# Side-chain changes in a minibinder against a DjlA-domain protein

The target is a co-chaperone DjlA N-terminal domain-containing protein from Zetaproteobacteria, and the sequence used here may be just one domain of it. The binding site is a largely helical surface where hydrophobic side chains lie beside acidic loops.

Target sequence: MFSKLKSLFNEKEEQKPEDKTHNISLAVTAVMIEIMNADDELDNNEHNAIFTAIEKRFDLSHEEVDALIVEAKTAQDKAMDLHQFTSLIIEHFSTEERIDILKELWLVAMADGKVDSYEEHMIRKLAKLIGVYHGEFIQAKIDARESSNLI

The binder is a 64-residue minibinder with two helices, the first of which supplies most of the interface.

Starting sequence: SIRIVIKRLKMAIILTQAMILNYKFAAESTSSPEARRYYERQAEFYEQLLALLQDLLRAAEKMQ

Co-folded model of the target and the binder:
């Protein structure tokens, strides 16, 4: 997700205003495709509503949004590389701050009383990439569950 | 379902916020003016992405 977004901006130090708008549109589209692709049984109404919101936000025609979708899907066929995200987090965040990111993610995943396998897999994968050990990962999950029950 | 999209949008927002803070910290920590400009531009990009994800979250919450 973020590694792909970063590659969209690596080619030049400065970007023209129109290029900046396109790059942000592409980034939002790529994020939304990833979120929606993790649900293989995507509801057509949900799909259309989300991309209608993108059309409206960026004042784009349906054809322009379709082109963004194709462009984002083509880039997503490459493996998502979280490596750049993890390198920056490890360098600048303490172990406690890294655990707090995981706890926040667990709190969101638990908000409707149920964590699906995609959400758990994503949190577990991130934990490994940012160097949070198994015991700390489990404790963050327990702490988030207890906080969710108090709220 | 829209409920699942809402949860995953909130997770993406958390990660984007973390990336913004990370690039801002990198910008403050470097002694290289060229690296500082790069980190500041990255933080600005993710701030714009954050705003758009928050707009989409609000739209998705209206569908609930």
């Amino acid at each position: 997700m973020f590694s792909k977004l970063k590659s969209l901006f690596n080619e030049k130090e400065e970007q023209k205003p129109e290029d900046k708008t396109h790059n942000i549109s592409l980034a939002v589209t790529a994020v939304m495709i990833e979120i929606m692709n993790a649900d293989d049984e995507l509801d057509n109404n949900e799909h259309n509503a989300i991309f209608t919101a993108i059309e409206k936000r960026f004042d784009l025609s349906h054809e322009e949004v379709d082109a963004l979708i194709v462009e984002a899907k083509t880039a997503q066929d490459k493996a998502m590389d979280l490596h750049q995200f993890t390198s920056l987090i490890i360098e600048h965040f303490s172990t406690e701050e890294r655990i707090d990111i995981l706890k926040e993610l667990w709190l969101v995943a638990m908000a409707d009383g149920k964590v699906d396998s995609y959400e758990e897999h994503m949190i577990r994968k991130l934990a490994k990439l940012i160097g949070v050990y198994h015991g700390e990962f489990i404790q963050a999950k327990i702490d988030a569950r207890e906080s969710s029950n108090l709220i | 379902s829209i409920r699942i999209v809402i949860k995953r949008l909130k997770m993406a927002i958390i990660l984007t916020q973390a990336m913004i803070l990370n690039y801002k910290f990198a910008a403050e920590s470097t002694s290289s003016p060229e690296a500082r400009r790069y980190y500041e531009r990255q933080a600005e990009f993710y701030e714009q992405l954050l705003a758009l994800l928050q707009d989409l979250l609000r739209a998705a919450e209206k569908m609930q």

Every structure and outcome below reflects a computer model's view of the interface, not a laboratory measurement. Each variant is built on and compared with the template, meaning the best design so far.

## K10T

Lys10, on the binder's first helix, rests against target Val108. For this binder, K10T is predicted to hinder binding.

The variant cannot be placed reliably on the target, so there are no new contacts to interpret. Threonine is short, branches close to the backbone and suits helices poorly, so it may cost both reach and helix stability. The template keeps Lys10.

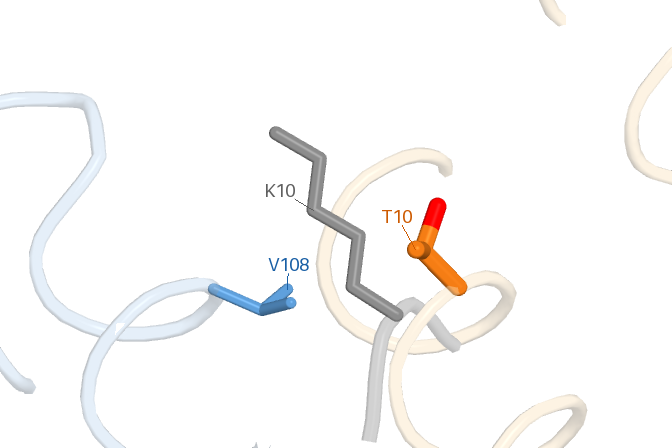
K10T beside target Val108, with the old side chain in gray, the new one in orange and the target residue in blue. Here and below, any dashes link polar atoms that lie close in one sampled model; the text counts only contacts that most of the models share.

## I14K

One turn along, binder Ile14 lies against target Glu104 and Leu105. The short version for I14K: the prediction is worse binding.

Here too the modelled placement is uncertain. Lysine could in principle pair with the target glutamate, but the result suggests that hydrophobic packing matters more at this position. Ile14 stays.

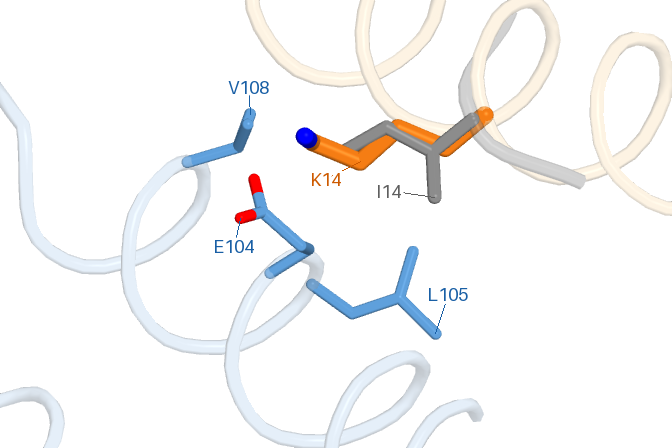
I14K, with the variant laid onto the earlier design's pose, near target Glu104, Leu105 and Val108.

## F25R

Binder Phe25, toward the end of the first helix, leans on target His92. In terms of predicted binding, F25R is an improvement over the template.

Arg25 still lies against target His92, and adds a hydrogen bond to its backbone and a salt bridge with target Glu97. Elsewhere, binder Tyr38 gains a hydrogen bond to target Gln84. Arginine probably fits because its long stem preserves packing while its charged tip reaches polar partners that phenylalanine cannot use. F25R joins the template.

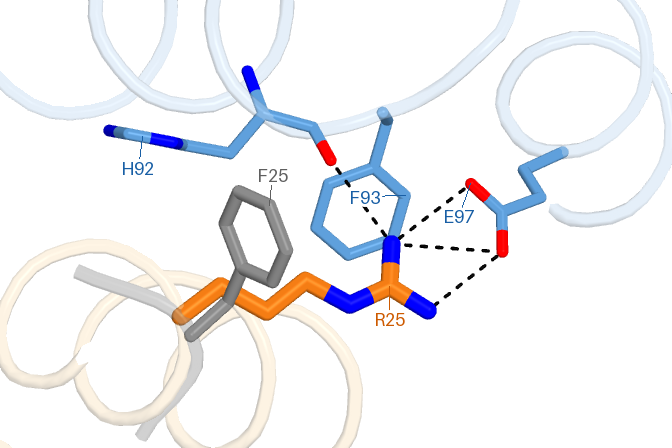
F25R with target His92, Phe93 and Glu97.

## L52A

On the second helix, binder Leu52 contacts target Ile24, Val28, Arg57 and Phe58. The binder carrying L52A is predicted to outperform the template in binding the target.

Ala52 only grazes those residues. Binder Leu56 picks up contact with target Val28, while binder Tyr38 loses its hydrogen bond to target Gln84. The contacts do not readily explain the gain, although a smaller side chain may let the helix settle more comfortably. L52A is carried forward.

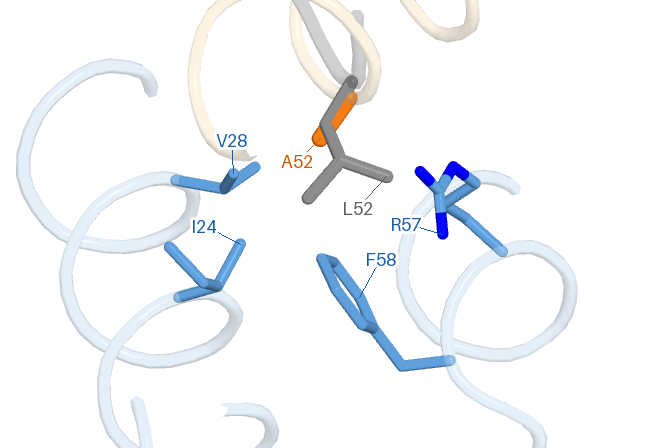
L52A with target Ile24, Val28, Arg57 and Phe58.

## Q42E

Binder Gln42, also on the second helix, has no consistent partner on the target. For this binder, Q42E is computed to be binding-neutral.

Glu42 forms a salt bridge with target Lys6, and some first-helix contacts shift. An exposed ion pair may recover little more than the cost of taking water away from its charges. The template retains Gln42.

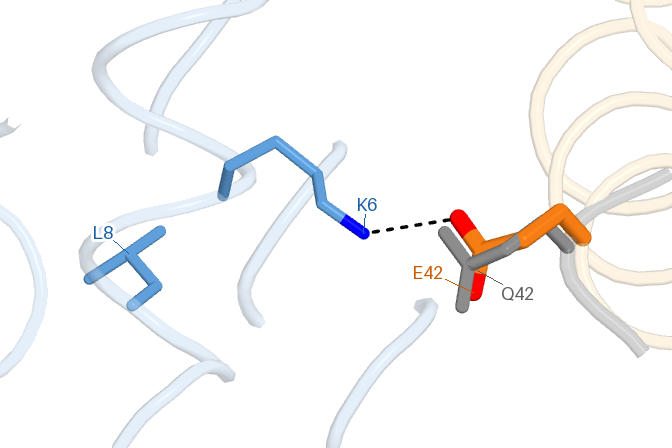
Q42E with target Lys6 and Leu8.

## S1Y

Ser1, in the loop that begins the binder, uses its backbone to hydrogen-bond with target Asp39 and the backbone of target Glu41. In short, S1Y is predicted to make binding far worse.

Tyr1 instead bonds to the backbone of target Met36 and lies against target Leu42 and Glu46. The original hydrogen bonds disappear, binder Arg3 loses its packing and salt bridge with target Asp112, and binder Ile4 leaves target Asp39. Accommodating the large ring seems to displace the binder's N-terminal end from the acidic loops. Ser1 stays.

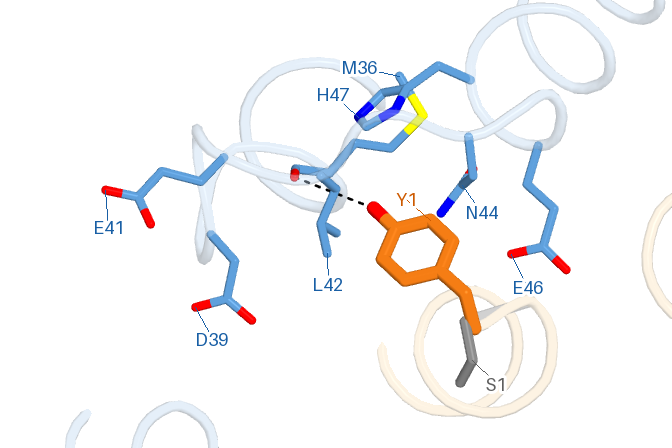
S1Y with nearby target residues, including Met36, Asp39, Glu41, Leu42 and Glu46.

## A18Q

Binder Ala18, on the first helix, sits against target Phe93 and Ile101. In terms of modelled binding, A18Q is neither a gain nor a loss relative to the template.

Gln18 keeps the contact with target Ile101 but gives up Phe93. Among other shifts, binder Ile14 reaches target Val108 and binder Tyr39 reaches target Leu88. The position appears to have room for a longer side chain, with gains and losses roughly cancelling. Ala18 is retained.

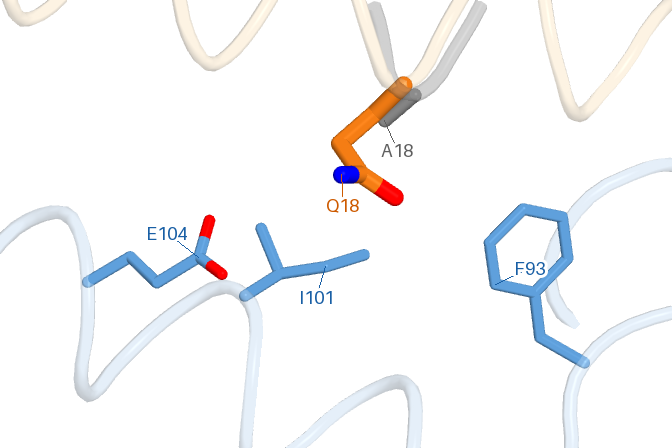
A18Q with target Phe93, Ile101 and Glu104.

## F45I

In the template, Phe45 on the binder's second helix touches target Asn23 and Ile24. The variant carrying F45I is expected to underperform the template in binding.

Ile45 contacts target Phe9 instead. Both side chains are hydrophobic, so the likely difference is shape: the flat ring spans a surface that the shorter, branched isoleucine cannot. The template keeps Phe45.

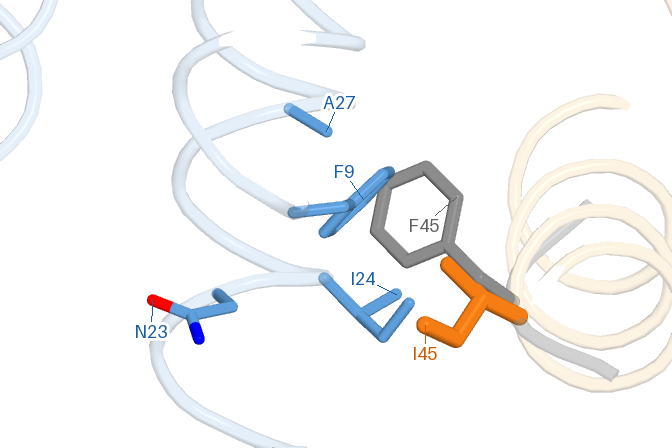
F45I with target Phe9, Asn23, Ile24 and Ala27.

## I4R and A12F

This variant changes two first-helix residues: binder Ile4, which touches target Asp39, and binder Ala12, which scarcely reaches target Val31. For this binder, I4R and A12F together are predicted to help binding.

Arg4 keeps the old contact and forms salt bridges with target Asp39 and Glu41. Phe12 nestles among target Met1, Val31, Glu34, Ile35 and Met122. Matching an acidic loop and filling a mostly hydrophobic space are both plausible benefits, and this variant alone cannot separate them. Both mutations enter the template.

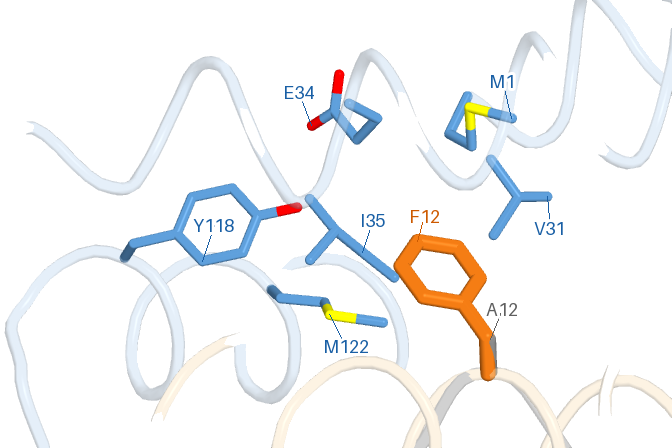
A12F with target Met1, Val31, Glu34, Ile35, Tyr118 and Met122.

## R41Q

Binder Arg41, on the second helix, makes no lasting contact with the target. The short version for R41Q: no expected change in binding.

Gln41 merely brushes target Glu13 and Glu14. The position probably lies too far out for either side chain to matter much, and Arg41 remains.

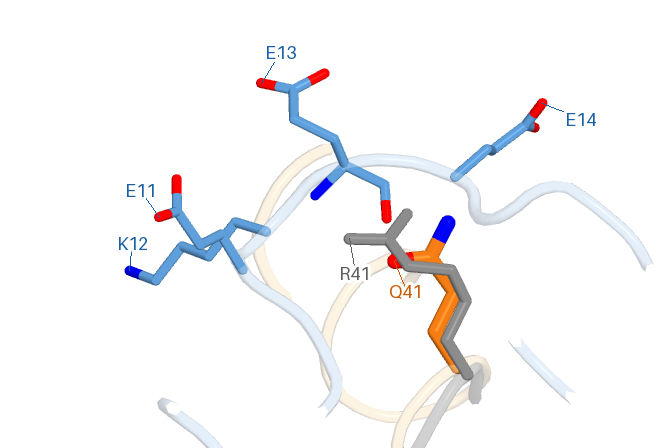
R41Q with target Glu11, Lys12, Glu13 and Glu14.

## Y23A

Binder Tyr23, on the first helix, rests on target Leu88. For predicted binding, Y23A is neither a step forward nor a step back.

Ala23 has no stable target contact. Among the changes around it, binder Ala18 gains contact with target Phe93 and binder Asn22 loses packing against target Ile89. The ring appears dispensable even though it touches the target. With nothing gained, the template keeps Tyr23.

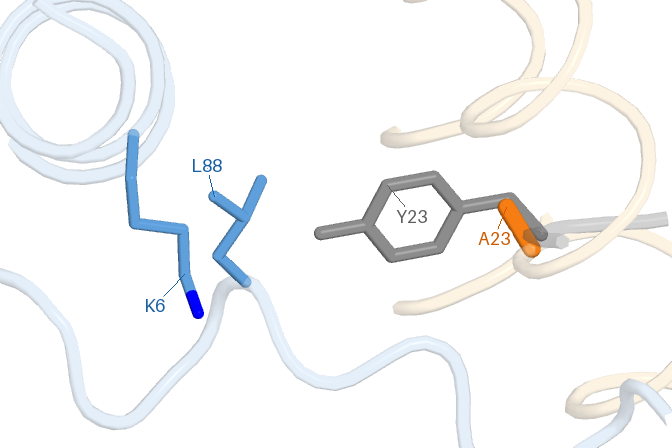
Y23A with target Lys6 and Leu88.

## L15Y and A26T

On the first helix, binder Leu15 sits among target Phe2, Leu105, Met122 and Leu126, while binder Ala26 touches target His92. The binder carrying L15Y and A26T falls short of the template in computed binding.

Tyr15 keeps target Phe2 and Leu126 but trades Leu105 and Met122 for Leu129, and Thr26 hardly meets target His92. Binder Ile2, Met19 and Asn22 also lose contacts. A larger side chain with a hydroxyl may fit the hydrophobic patch poorly, or threonine may disturb the helix, so neither mutation can be blamed alone. Both are left behind.

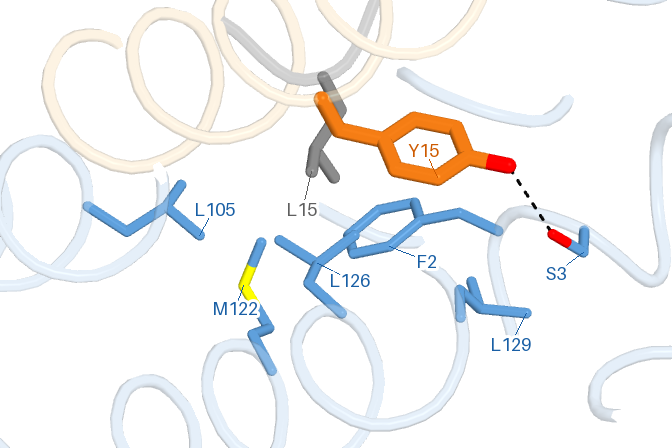
L15Y with target Phe2, Ser3, Leu105, Met122, Leu126 and Leu129.

## R4S

Binder Arg4 lies against target Asp39 and forms salt bridges with it and target Glu41. For this binder, R4S is predicted to be binding-neutral.

Ser4 has only glancing contact with target Asp39 and Asp116, and the salt bridges are gone. Losing them at no evident cost suggests that Phe12 supplies most of the benefit of the I4R and A12F pair. The template still carries Arg4.

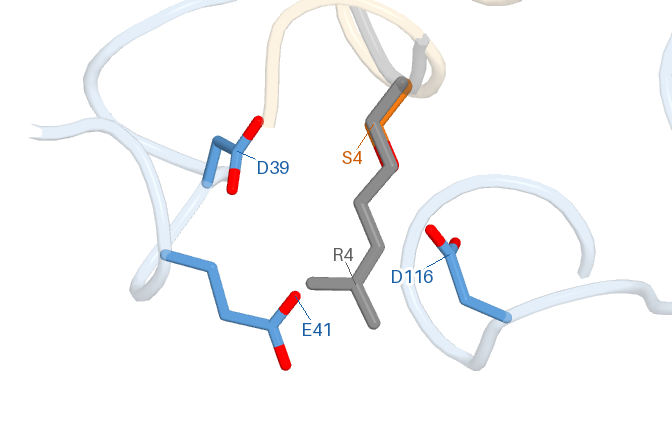
R4S with target Asp39, Glu41 and Asp116.

## E44R

Binder Glu44, on the second helix, has no regular contact with the target. In brief, the prediction for E44R is no change in binding.

Arg44 comes close to target Lys20, another positive charge. Water and side-chain flexibility probably soften any repulsion at this edge of the interface. Glu44 stays.

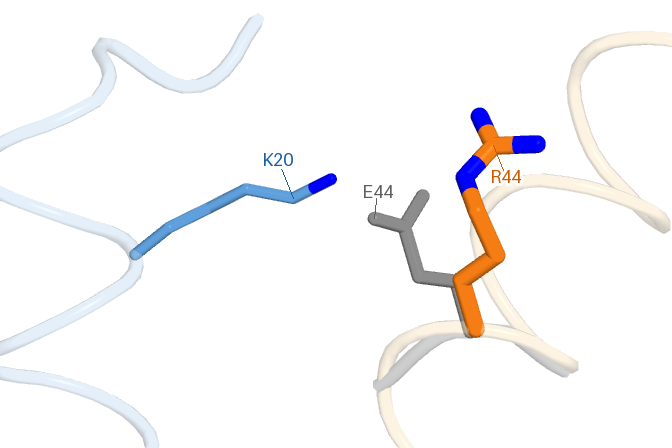
E44R with target Lys20.

## R4L and K10M

Binder Arg4 pairs with target Asp39 and Glu41, and binder Lys10 rests against target Val108. In terms of predicted binding, combining R4L and K10M is neither a gain nor a loss.

Leu4 touches target Asp39 without salt bridges, and Met10 preserves the contact with target Val108. The two effects could offset each other, but the result agrees with position 4 being tolerant. Set beside K10T, it suggests that position 10 needs a long, helix-friendly side chain more than a charge. Neither mutation is adopted.

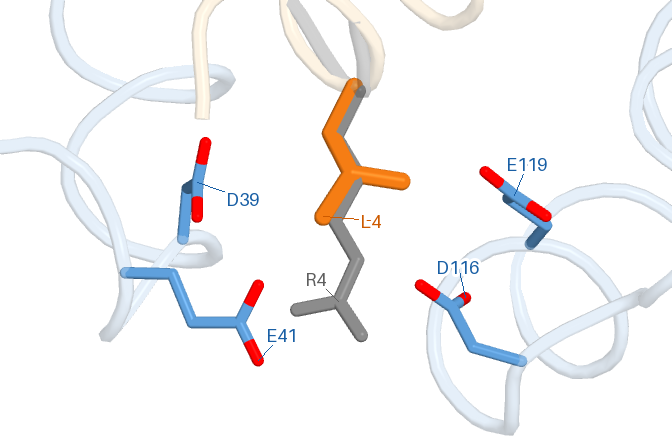
R4L with target Asp39, Glu41, Asp116 and Glu119.

## M19Y

Binder Met19, on the first helix, contacts target Phe85. The variant carrying M19Y matches the template in modelled binding.

Tyr19 keeps that contact, reaches target Met80 and hydrogen-bonds to the backbone of target Asp81. These additions may only repay the cost of fitting a stiffer, more polar side chain. Met19 is retained.

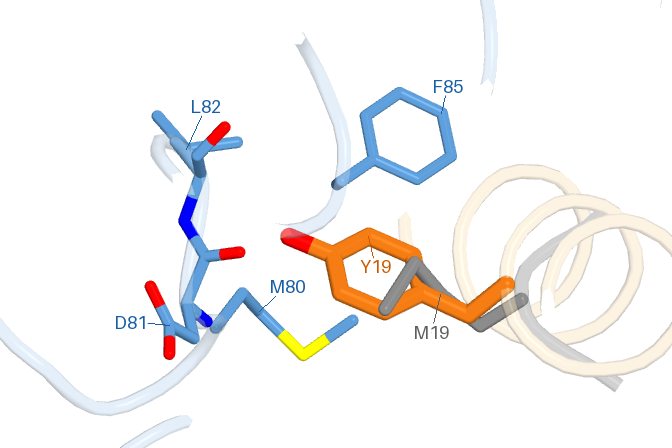
M19Y with target Met80, Asp81, Leu82 and Phe85.

## N22A

Binder Asn22, on the first helix, lies against target Leu88 and Ile89 and hydrogen-bonds to the latter's backbone. For this binder, N22A is expected to help binding.

Ala22 gives up the hydrogen bond and sits against target Leu88 and Phe93, while binder Leu15 exchanges contact with target Leu105 for Phe85. Alanine favors helices and brings no polar amide into this hydrophobic patch, which may outweigh the lost bond. N22A joins the template.

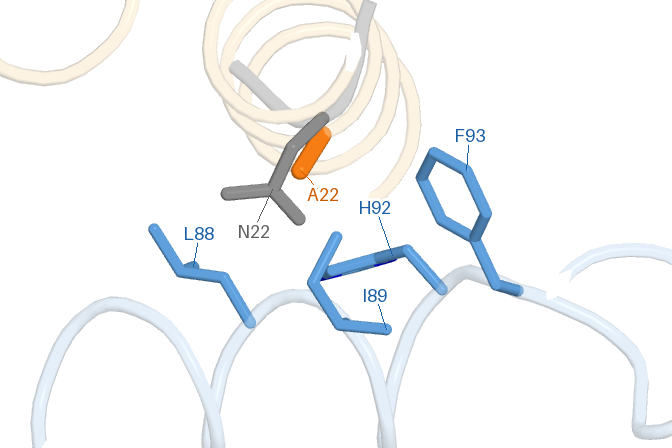
N22A with target Leu88, Ile89, His92 and Phe93.

## The design with I4R, A12F, N22A, F25R and L52A

The best design of the series carries these five mutations. It is predicted to bind far better than the starting design, and its interface is modelled with confidence.

Final sequence: SIRRVIKRLKMFIILTQAMILAYKRAAESTSSPEARRYYERQAEFYEQLLAALQDLLRAAEKMQ

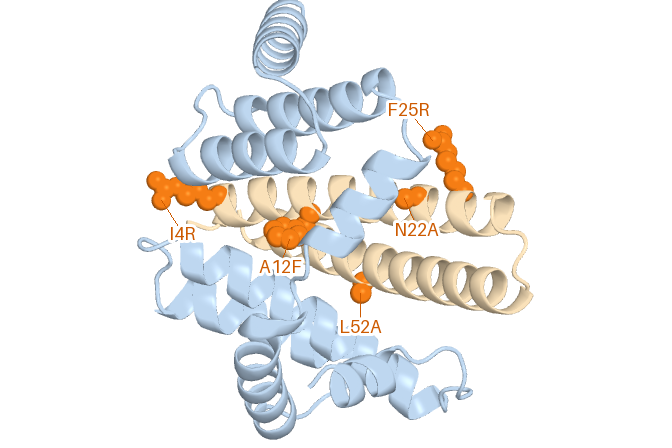
The final complex, with the target in pale blue, the binder in pale orange and the side chains that differ from the start as orange spheres.

## What this target wants from a binder

The predictions favor a hydrophobic face along the first helix. Binder Val5, Leu9, Met11, Phe12 and Ile14 cover the region around target Ile35, Leu105, Val108 and Met122, though the first three were never varied. A large ring appears useful at binder position 12, a nonpolar side chain at 14 and a long one at 10. Farther along, the predictions prefer alanine at 22, against target Leu88 and Phe93, and arginine at 25, within reach of target His92 and Glu97.

At the acidic loops, they favor a small residue at binder position 1 that preserves the backbone hydrogen bonding. Binder Lys7 and Arg8, also unvaried, supply salt bridges to the cluster of target Asp112, Asp116 and Glu119. On the binder's second helix, phenylalanine is preferred at 45 and alanine at 52, with Leu49, Leu53 and Leu56 providing the surrounding packing.

The changes to avoid, by these predictions, are a bulky ring at binder position 1, threonine at 10, lysine at 14, isoleucine at 45 and the combination of L15Y and A26T. Altering the charge at binder positions 4, 41, 42 and 44 makes little computed difference to binding, so side-chain fit on the hydrophobic surface deserves attention before extra salt bridges at the rim.